The target is the CRISPR-associated protein Csx16, from Pseudomonadota.

Target sequence: MGLRNDIEHGGYRKKLLPADAISEQLERFVSEFERAQPSEVAPPKPGAVWFVSRHPGAVEWARRQGIQVDRLVDHLEIDQVQESDVVIGTLPVHLAAAVSARGARFLNLSLDLPPDERGKELSTDDLERFGARLEEYRLERIGEHRPASI

Starting nanobody, numbered sequentially along the chain: QVQLVESGGGLVQAGGSLRLSCAASGNIRSILQMGWYRQTPGSQRELVATITNFRDSGAGNTNYVDSVKGRFTISGDNAKNTVYLQMSSLKPEDTAVYYCNLNLFPNPNGRLENYWGQGTQVTVSS

Folding the sequences together gives this model.
């Protein structure tokens, strides 16, 4: 048995920082970055990790997953998304398709939300309780139907 | 099973240089992000540098903690699933155990996979 197996079964949890400690460091980093970046800033470097959410707990949830976020936004300005970017969060289908069309990857923040929890602000613990996960989609707009002129 | 093997640590005098390597092996579908963290006894593990989407290029999108900007450079080699940390102008304050971190894009079950290496000691004498 190699040293890696010890870490993966028991040593991993014991030798790594507790999840709360890692989360605190990531939260400080993301909060500092967010405050320094106005919502309509210049495009980030290629290969940026975007997080698109209005849920207050969503950034902390991403931190618990070990993800460093470069841009946290309420809504995505699609013209700022570059090839090789990663966009995480929730988007209308047409924006998710536009992300894919620009050569970026889209990770949907998926929840098993009970009907009586719709419209409520969700904490990080709520997101975990509701099965929060990342699902990758590659979406393509197939066609367009224009409304008839009256 | 994914394995991370770190190398390149050691003892160096202040002002010196070291290059750390971290090779990922096993079932590597698609790398979201790799990075280096460091820890001293009694302290929390601290971010040092990350690189995102380097699989298709060596440059990727990089981020650094302020204390290492201009001194450390993270880079990737997508053919080898390997990330490097070039450390220059080393200071005694850089003394720590350095850990490699790997995040993969979700597999079809939607589960994000996160892995850590065993760590490599860097000691900078004054």
């Amino acid at each position: 048995m190699g040293l890696r197996n010890d870490i993966e079964h028991g040593g991993y949890r014991k030798k790594l920082l507790p999840a709360d400690a890692i989360s605190e460091q990531l939260e400080r980093f993301v909060s500092e970055f967010e405050r320094a970046q106005p919502s309509e800033v210049a495009p980030p470097k290629p290969g940026a990790v975007w997080f698109v959410s209005r849920h207050p707990g969503a950034v902390e949830w991403a931190r618990r997953q070990g993800i460093q976020v470069d841009r946290l936004v309420d809504h995505l300005e699609i013209d700022q998304v570059q090839e090789s970017d990663v966009v995480i969060g929730t988007l209308p289908v047409h924006l998710a398709a536009a992300v894919s069309a620009r050569g970026a990857r889209f990770l949907n923040l998926s929840l098993d939300l009970p009907p009586d929890e719709r419209g409520k602000e969700l904490s990080t613990d709520d997101l975990e309780r509701f099965g929060a996960r990342l699902e990758e989609y590659r979406l393509e707009r197939i066609g367009e139907h224009r409304p008839a002129s009256i | 099973q994914v394995q991370l093997v770190e190398s390149g640590g050691g003892l160096v005098q202040a002002g010196g240089s070291l290059r750390l390597s971290c090779a990922a092996s096993g079932n590597i579908r698609s790398i979201l992000q790799m990075g280096w963290y460091r820890q001293t006894p009694g302290s929390q593990r601290e971010l040092v540098a990350t690189i995102t989407n380097f699989r298709d290029s060596g440059a990727g999108n990089t981020n650094y903690v302020d204390s290492v900007k201009g001194r450390f450079t993270i880079s990737g080699d997508n053919a080898k699933n390997t990330v490097y940390l070039q450390m220059s102008s080393l200071k005694p304050e850089d003394t720590a155990v350095y850990y490699c971190n790997l995040n993969l894009f979700p597999n079809p079950n939607g589960r994000l996979e996160n892995y850590w290496g065993q760590g490599t000691q860097v000691t900078v004498s004054s």

All structures and binding outcomes here are model predictions, and none has been measured.

## Position 101

What does N101→L, in the binder's CDR3, do to the starting design? Predicted binding is stronger, and this variant becomes the current lead. N101 only grazes the target's G66, whereas L101 packs against it, and the binder shifts its pose. Glycine has no side chain to shield its backbone, so a nonpolar neighbor can plausibly settle close against it.

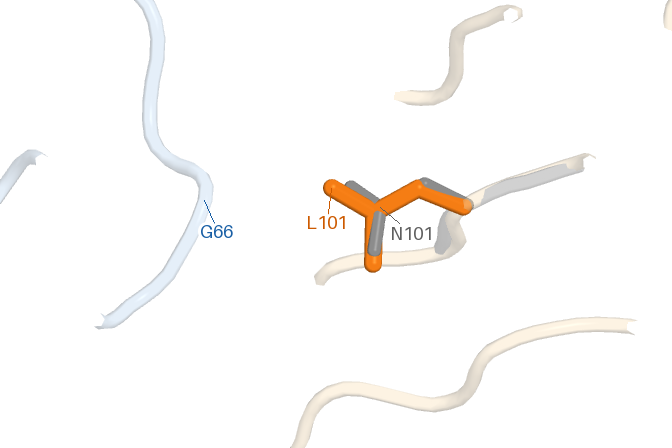
N101→L beside target G66, with the old binder laid onto the new pose, the old side chain gray, the new one orange and target residues blue. Here and below, any dashes link polar atoms that lie close in one sampled model; the text goes by what most predictions agree on, which may be fewer bonds.

## Position 105

Does F105→D, also in CDR3, help or hurt? It is expected to hurt badly, and the lead stands. F105 lies against the target's V86, R105 and L107, while the variant cannot be placed with confidence. A short, charged aspartate is probably a poor substitute for an aromatic ring on this largely nonpolar patch.

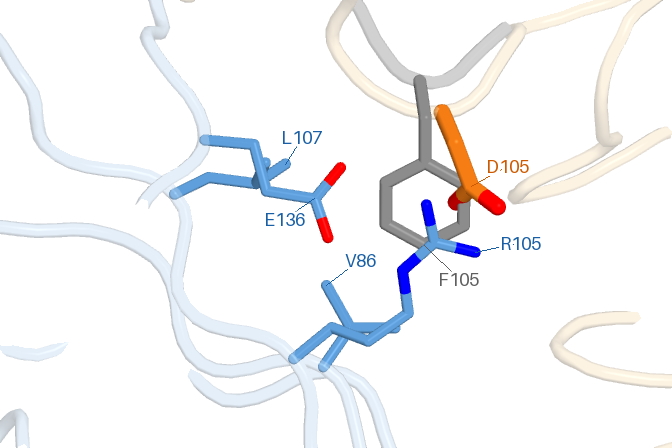
F105→D overlaid on the lead's pose, near target V86, R105 and L107.

## Positions 32 and 101

How does L32→Y/L101→V, spanning CDR1 and CDR3, fare? It scores far below the current lead. L32 brushes the target's L107 and L101 rests on its G66, but the variant has no reliable pose. Tyrosine adds bulk and a hydroxyl, and valine shortens the reach toward the target, so either could be responsible.

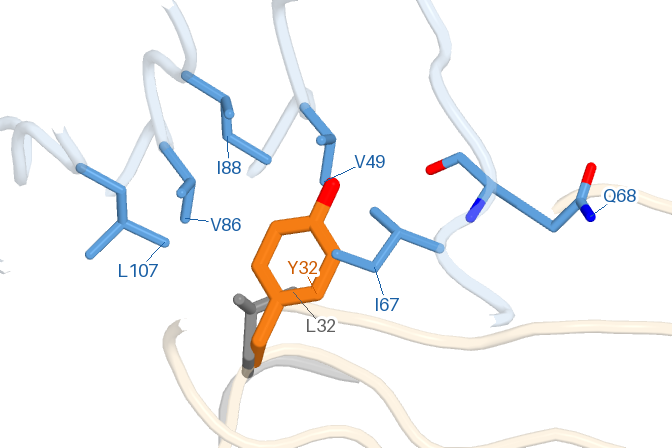
L32→Y overlaid on the lead's pose, near target V49, I67, V86 and L107.

## Positions 55 and 111

What happens with R55→M/R111→A, which removes arginines from CDR2 and CDR3? Predicted binding is about the same, and the lead is retained. Neither position holds a steady contact before or after. As the pose shifts, binder N61 gains a hydrogen bond to the target's G47 backbone, and binder N63 packs against target Q68 while binder Y37 loses its bond to it. Both positive charges appear dispensable at this stage.

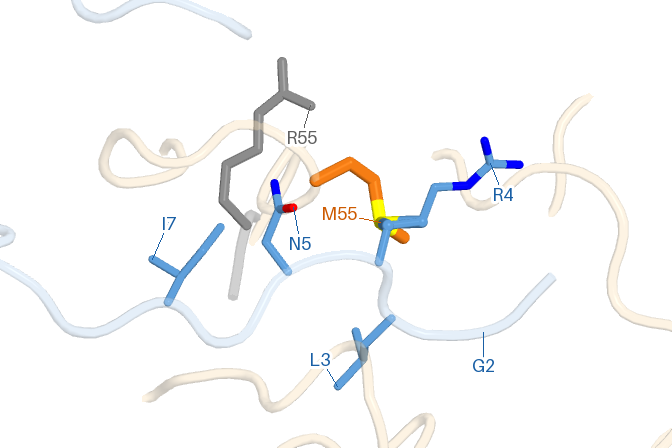
R55→M with target G2, L3, R4, N5 and I7, the old binder laid onto the new pose.

## Positions 53 and 55

And what of N53→L/R55→T, both in CDR2? This variant is a poorer predicted binder and is dropped. N53 sits against the target's G47, but L53 finds no steady partner, and position 55 has none either way. In the framework, N61 moves from target G47 to target D70, and N63 loses its hydrogen bond to D70. Disturbing this polar edge may explain the decline, though the two mutations are not separated.

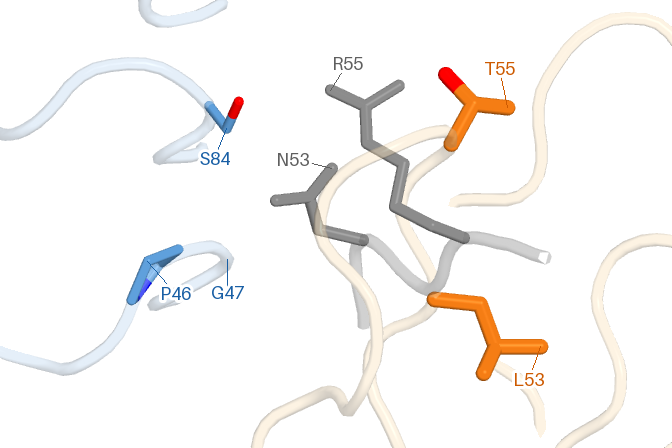
N53→L/R55→T near target P46, G47 and S84.

## Positions 104 and 114

How does the CDR3 pair L104→A/N114→M compare? It scores above the current lead and replaces it. Position 104 has no steady contact in either form. N114 hydrogen-bonds to the target's Q65 backbone, whereas the long, flexible M114 packs against that residue.

The pose shifts too. The binder's hydrogen bond to target R105 passes from S30 to the backbone of I31, binder L32 packs against target L107, and binder Q33 leaves target Q68 to bond with the G66 backbone. The gain may come from this reseating as much as from either side chain.

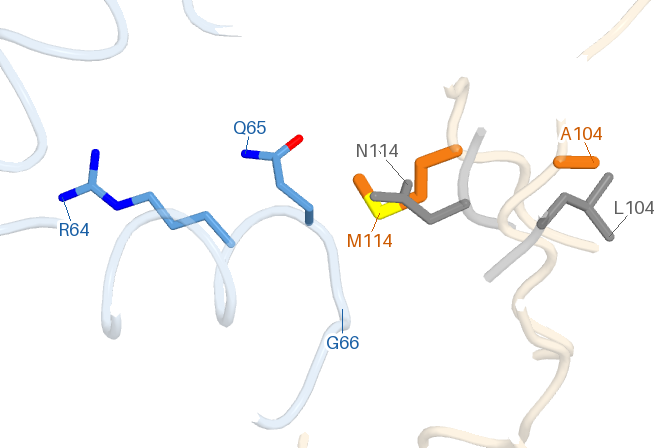
L104→A/N114→M near target R64, Q65 and G66.

## Position 105 in the shifted pose

What does F105→D do in this new setting? Predicted binding is much weaker, so the lead stays. F105 now lies against the target's L107, E135 and E136, and with aspartate no dependable pose emerges. The mutation removes a broad packing surface and would put a negative charge near two glutamates, both plausible costs.

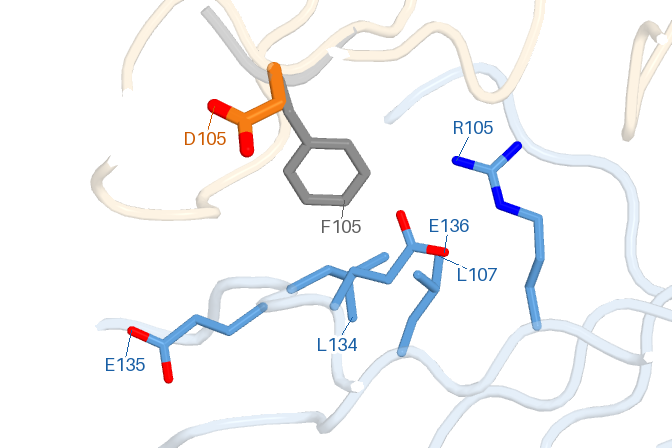
F105→D overlaid on the lead's pose, near target L107, E135 and E136.

## Positions 103 and 110

Is N103→T/G110→N, within CDR3, a gain or a loss? The variant scores below the current lead and is set aside. N103 hydrogen-bonds to the target's Q65 backbone, while T103 merely skims Q65, G66 and I67. Binder Q33 also loses its bond to target G66. Position 110 stays in faint contact with target L134, E135 and E136, so the lost bonds are the likelier explanation, with threonine perhaps too short to stand in for asparagine.

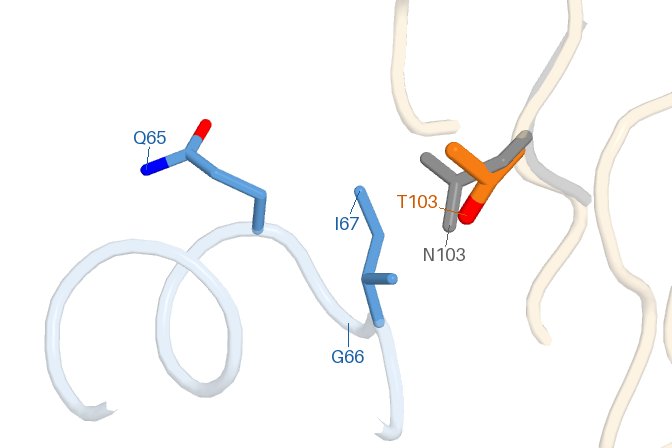
N103→T beside target Q65, G66 and I67.

## Positions 31 and 32

What comes of I31→L/L32→F in CDR1? Predicted binding is weaker, and the lead is unchanged. Position 31 keeps its backbone hydrogen bond to target R105. L32 packs against the target's V86 and L107, and F32 adds V49, I67 and I88. However, the pose shifts, binder Q33 returns from target G66 to Q68, and binder N103 loses its bond to target Q65. The larger ring may gain its extra contacts by displacing the rest of the binder.

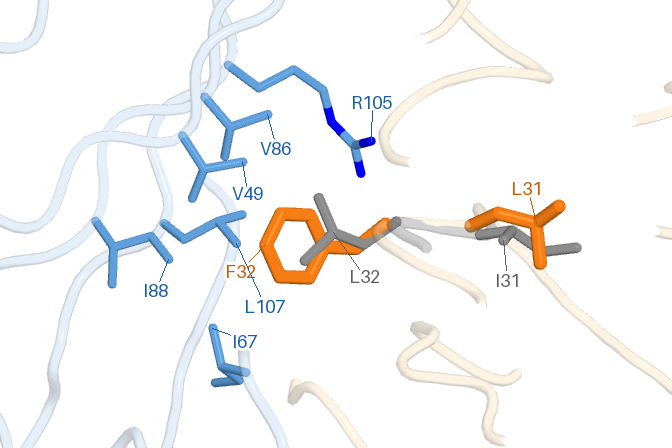
I31→L/L32→F near target V49, I67, V86, I88, R105 and L107, the old binder laid onto the new pose.

## Positions 109 and 112

Where does N109→G/L112→K leave CDR3? The variant is a better predicted binder and becomes the current lead. Position 109 has no steady contact before or after. L112 packs against target L134 and shares a backbone-to-backbone hydrogen bond with it; K112 keeps both and also reaches target I67. Lysine's long hydrocarbon stem can pack while its charged tip stays in water, though glycine easing the loop's turn could equally contribute.

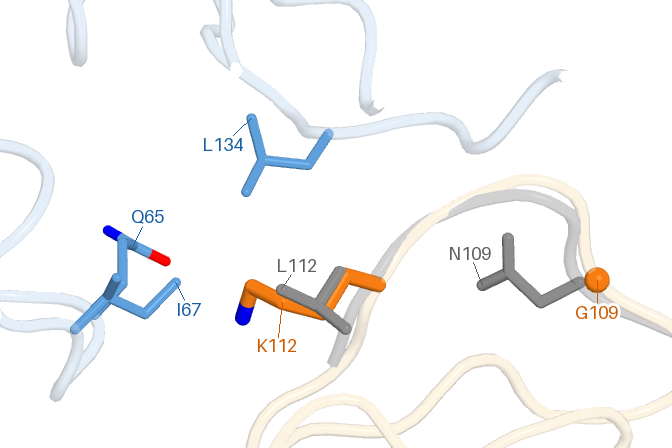
N109→G/L112→K near target Q65, I67 and L134.

## Positions 33 and 110

How does Q33→G/G110→N, in CDR1 and CDR3, turn out? It scores far below the lead, which is kept. Q33 bonds to the target's G66 backbone and G110 lightly touches its L134 and E135, but the variant has no trustworthy pose. G110→N was compatible with a pose earlier, which casts some suspicion on glycine loosening CDR1, although the surrounding sequence has since changed.

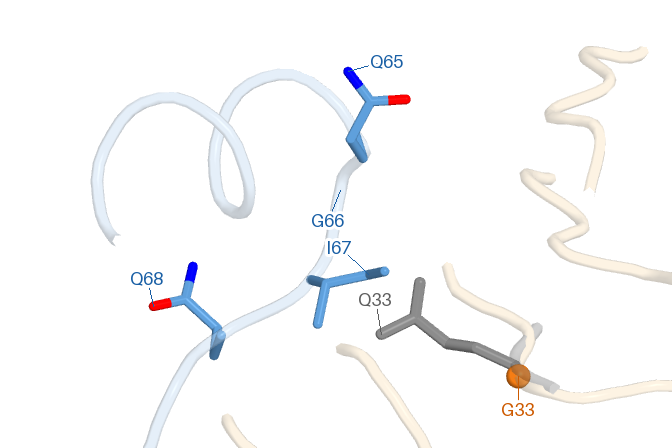
Q33→G overlaid on the lead's pose, near target Q65, G66, I67 and Q68.

## Glycine at 105, leucine at 110

What is the effect of F105→G/G110→L? The pair is expected to hurt severely and is discarded. No confident placement is found. Glycine leaves nothing to replace the ring against the target's L107, E135 and E136, and leucine adds bulk where G110 passes close to target L134.

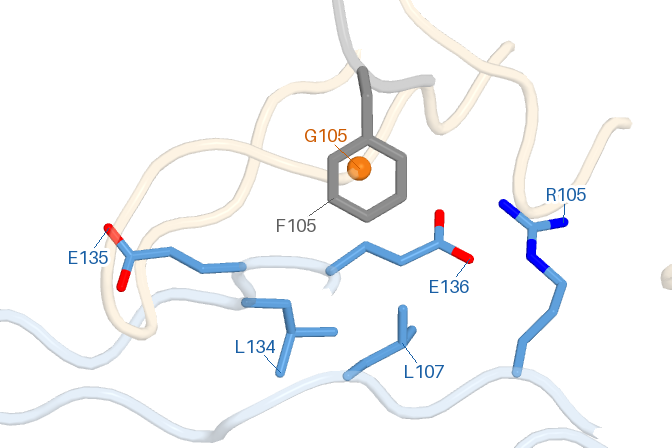
F105→G overlaid on the lead's pose, near target L107, E135 and E136.

## Phenylalanine at 31, serine at 105

What about I31→F/F105→S, which adds a ring to CDR1 and takes one from CDR3? This is a much poorer predicted binder, so the lead holds. Its pose is uncertain. I31 binds target R105 through its backbone, so a ring there has no obvious role, and small, polar serine is unlikely to cover target L107 as F105 does.

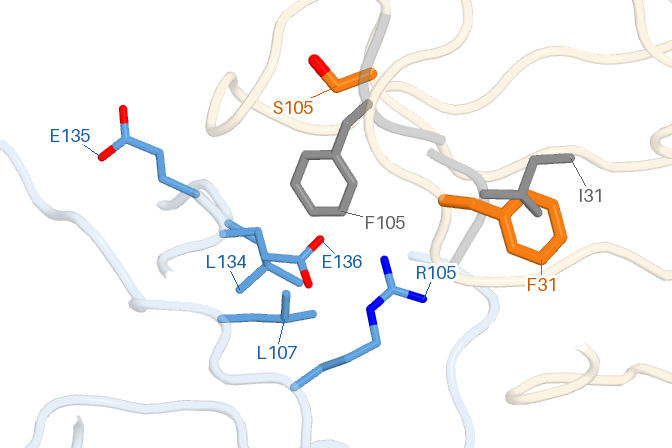
I31→F/F105→S overlaid on the lead's pose, near target R105, L107, E135 and E136.

## Arginine at 105, lysine at 110

How do two positive charges, F105→R/G110→K, perform? Predicted binding is far weaker, and neither is kept. F105 and G110 both lie by the target's E135, so opposite charges might seem attractive, yet no reliable pose results. Charge pairing apparently cannot make up for losing the ring, the glycine or both.

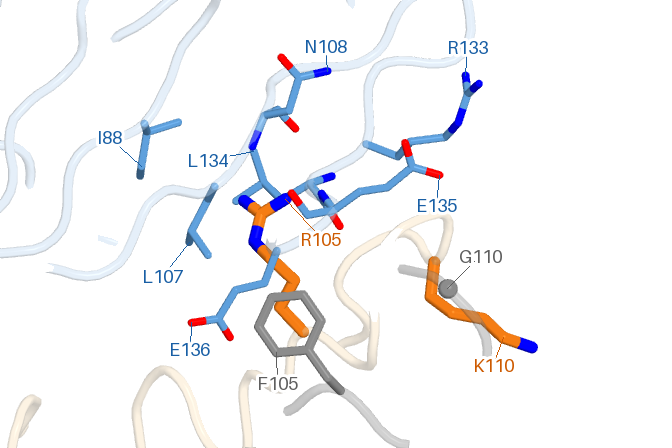
F105→R/G110→K overlaid on the lead's pose, near target L107, L134, E135 and E136.

## Position 103

Does N103→H alone help or hurt? It scores far below the current lead, which stays. H103 keeps asparagine's hydrogen bond to the target's Q65 backbone, adds one to G66 and packs against I67. But the pose shifts, separating binder N63 from target Q68 and binder M114 from target Q65. The contacts do not fully explain so large a drop; the bulkier ring may push other parts of the interface apart.

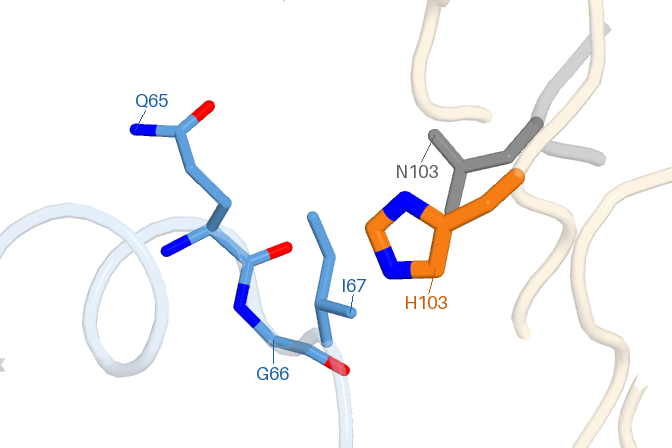
N103→H beside target Q65, G66 and I67.

## Methionine at 105, threonine at 110

What follows from F105→M/G110→T? The variant is a far poorer predicted binder and is not adopted. It cannot be positioned with confidence. Methionine is nonpolar but lacks the flat face that F105 lays on target L107, E135 and E136. Branched threonine could also strain the loop at 110, so the cause is unresolved.

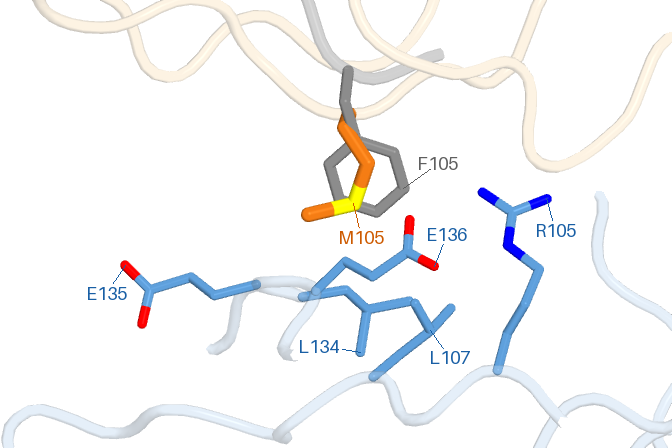
F105→M overlaid on the lead's pose, near target L107, E135 and E136.

## Alanine at 31, leucine at 105

How does I31→A/F105→L fare? Predicted binding is much weaker, leaving the lead in place. The pose is again unreliable. Alanine could in principle keep the backbone bond to target R105, and G110 is intact. This suggests that even hydrophobic leucine cannot replace the ring against target L107, though I31 may also support CDR1.

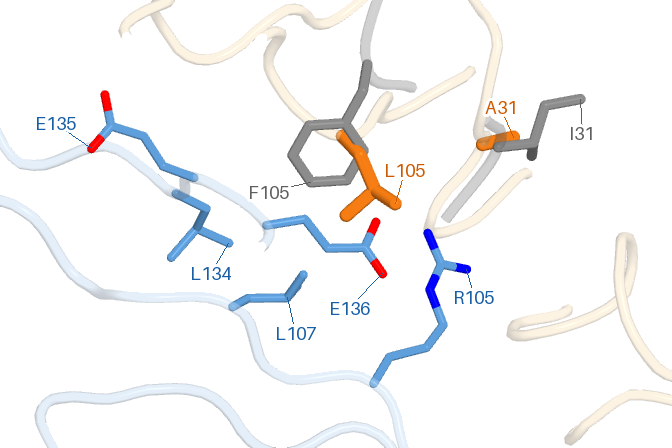
I31→A/F105→L overlaid on the lead's pose, near target R105, L107, E135 and E136.

## Positions 33 and 55

What does Q33→S/R55→Q, in CDR1 and CDR2, bring? It scores above the current lead and takes its place. Q33's hydrogen bond to the target's G66 backbone gives way to a light touch from S33, while Q55 grazes target S84 where R55 had no steady partner. These contacts do not explain the gain, but they suggest that Q33's bond is not essential.

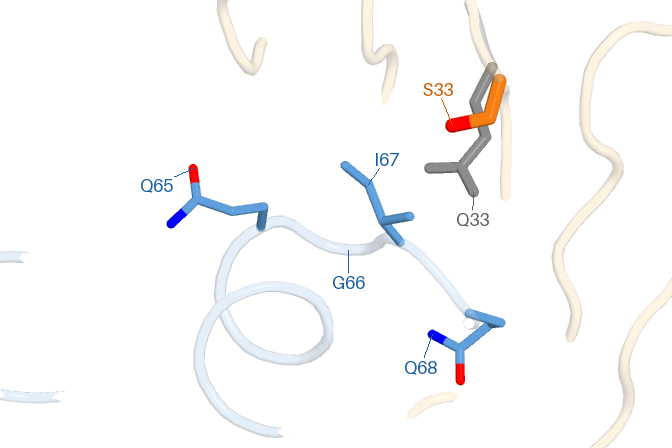
Q33→S near target Q65, G66, I67 and Q68.

## What the predictions favor

The best design overall carries Q33→S/R55→Q/N101→L/L104→A/N109→G/L112→K/N114→M. It is a far better predicted binder than the starting nanobody, and its interface is modelled with confidence.

Final sequence: QVQLVESGGGLVQAGGSLRLSCAASGNIRSILSMGWYRQTPGSQRELVATITNFQDSGAGNTNYVDSVKGRFTISGDNAKNTVYLQMSSLKPEDTAVYYCLLNAFPNPGGRKEMYWGQGTQVTVSS

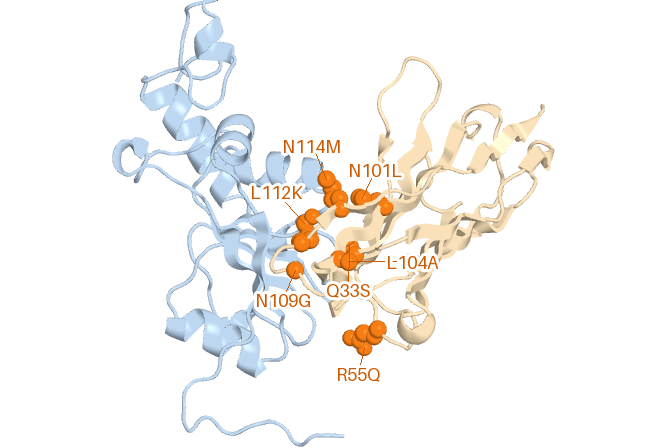
The final complex, with the target pale blue, the binder pale orange and side chains that differ from the start as orange spheres.

On the target's strands, the predictions favor phenylalanine at binder position 105, lying against L107, E135 and E136. Every variant that replaces it loses its pose, although only aspartate is tried alone. Binder position 32 appears to suit leucine, packing against target I67, V86 and L107, while variants with aromatic rings there score lower.

Around target Q65 to I67, the predictions favor asparagine at binder position 103, bonding to the Q65 backbone. Leucine at 101 is an improvement in its own right. Methionine at 114 against target Q65, lysine at 112 against target I67 and L134, and serine at 33 each arrive with a second mutation, so their individual worth is less certain.

Hydrogen bonds complete the modelled interface: the binder's I31 backbone to target R105, its K112 backbone to target L134, N53 to target S84 and R105, and N61 to target G47 and D70. Position 55 seems more tolerant of change.

The predictions argue against removing the ring at binder position 105, putting histidine at 103 and, more tentatively, replacing G110 or putting glycine at 33. They also caution against adding bulk just to gain contacts, since a side chain that touches more of this target can unseat its neighbors.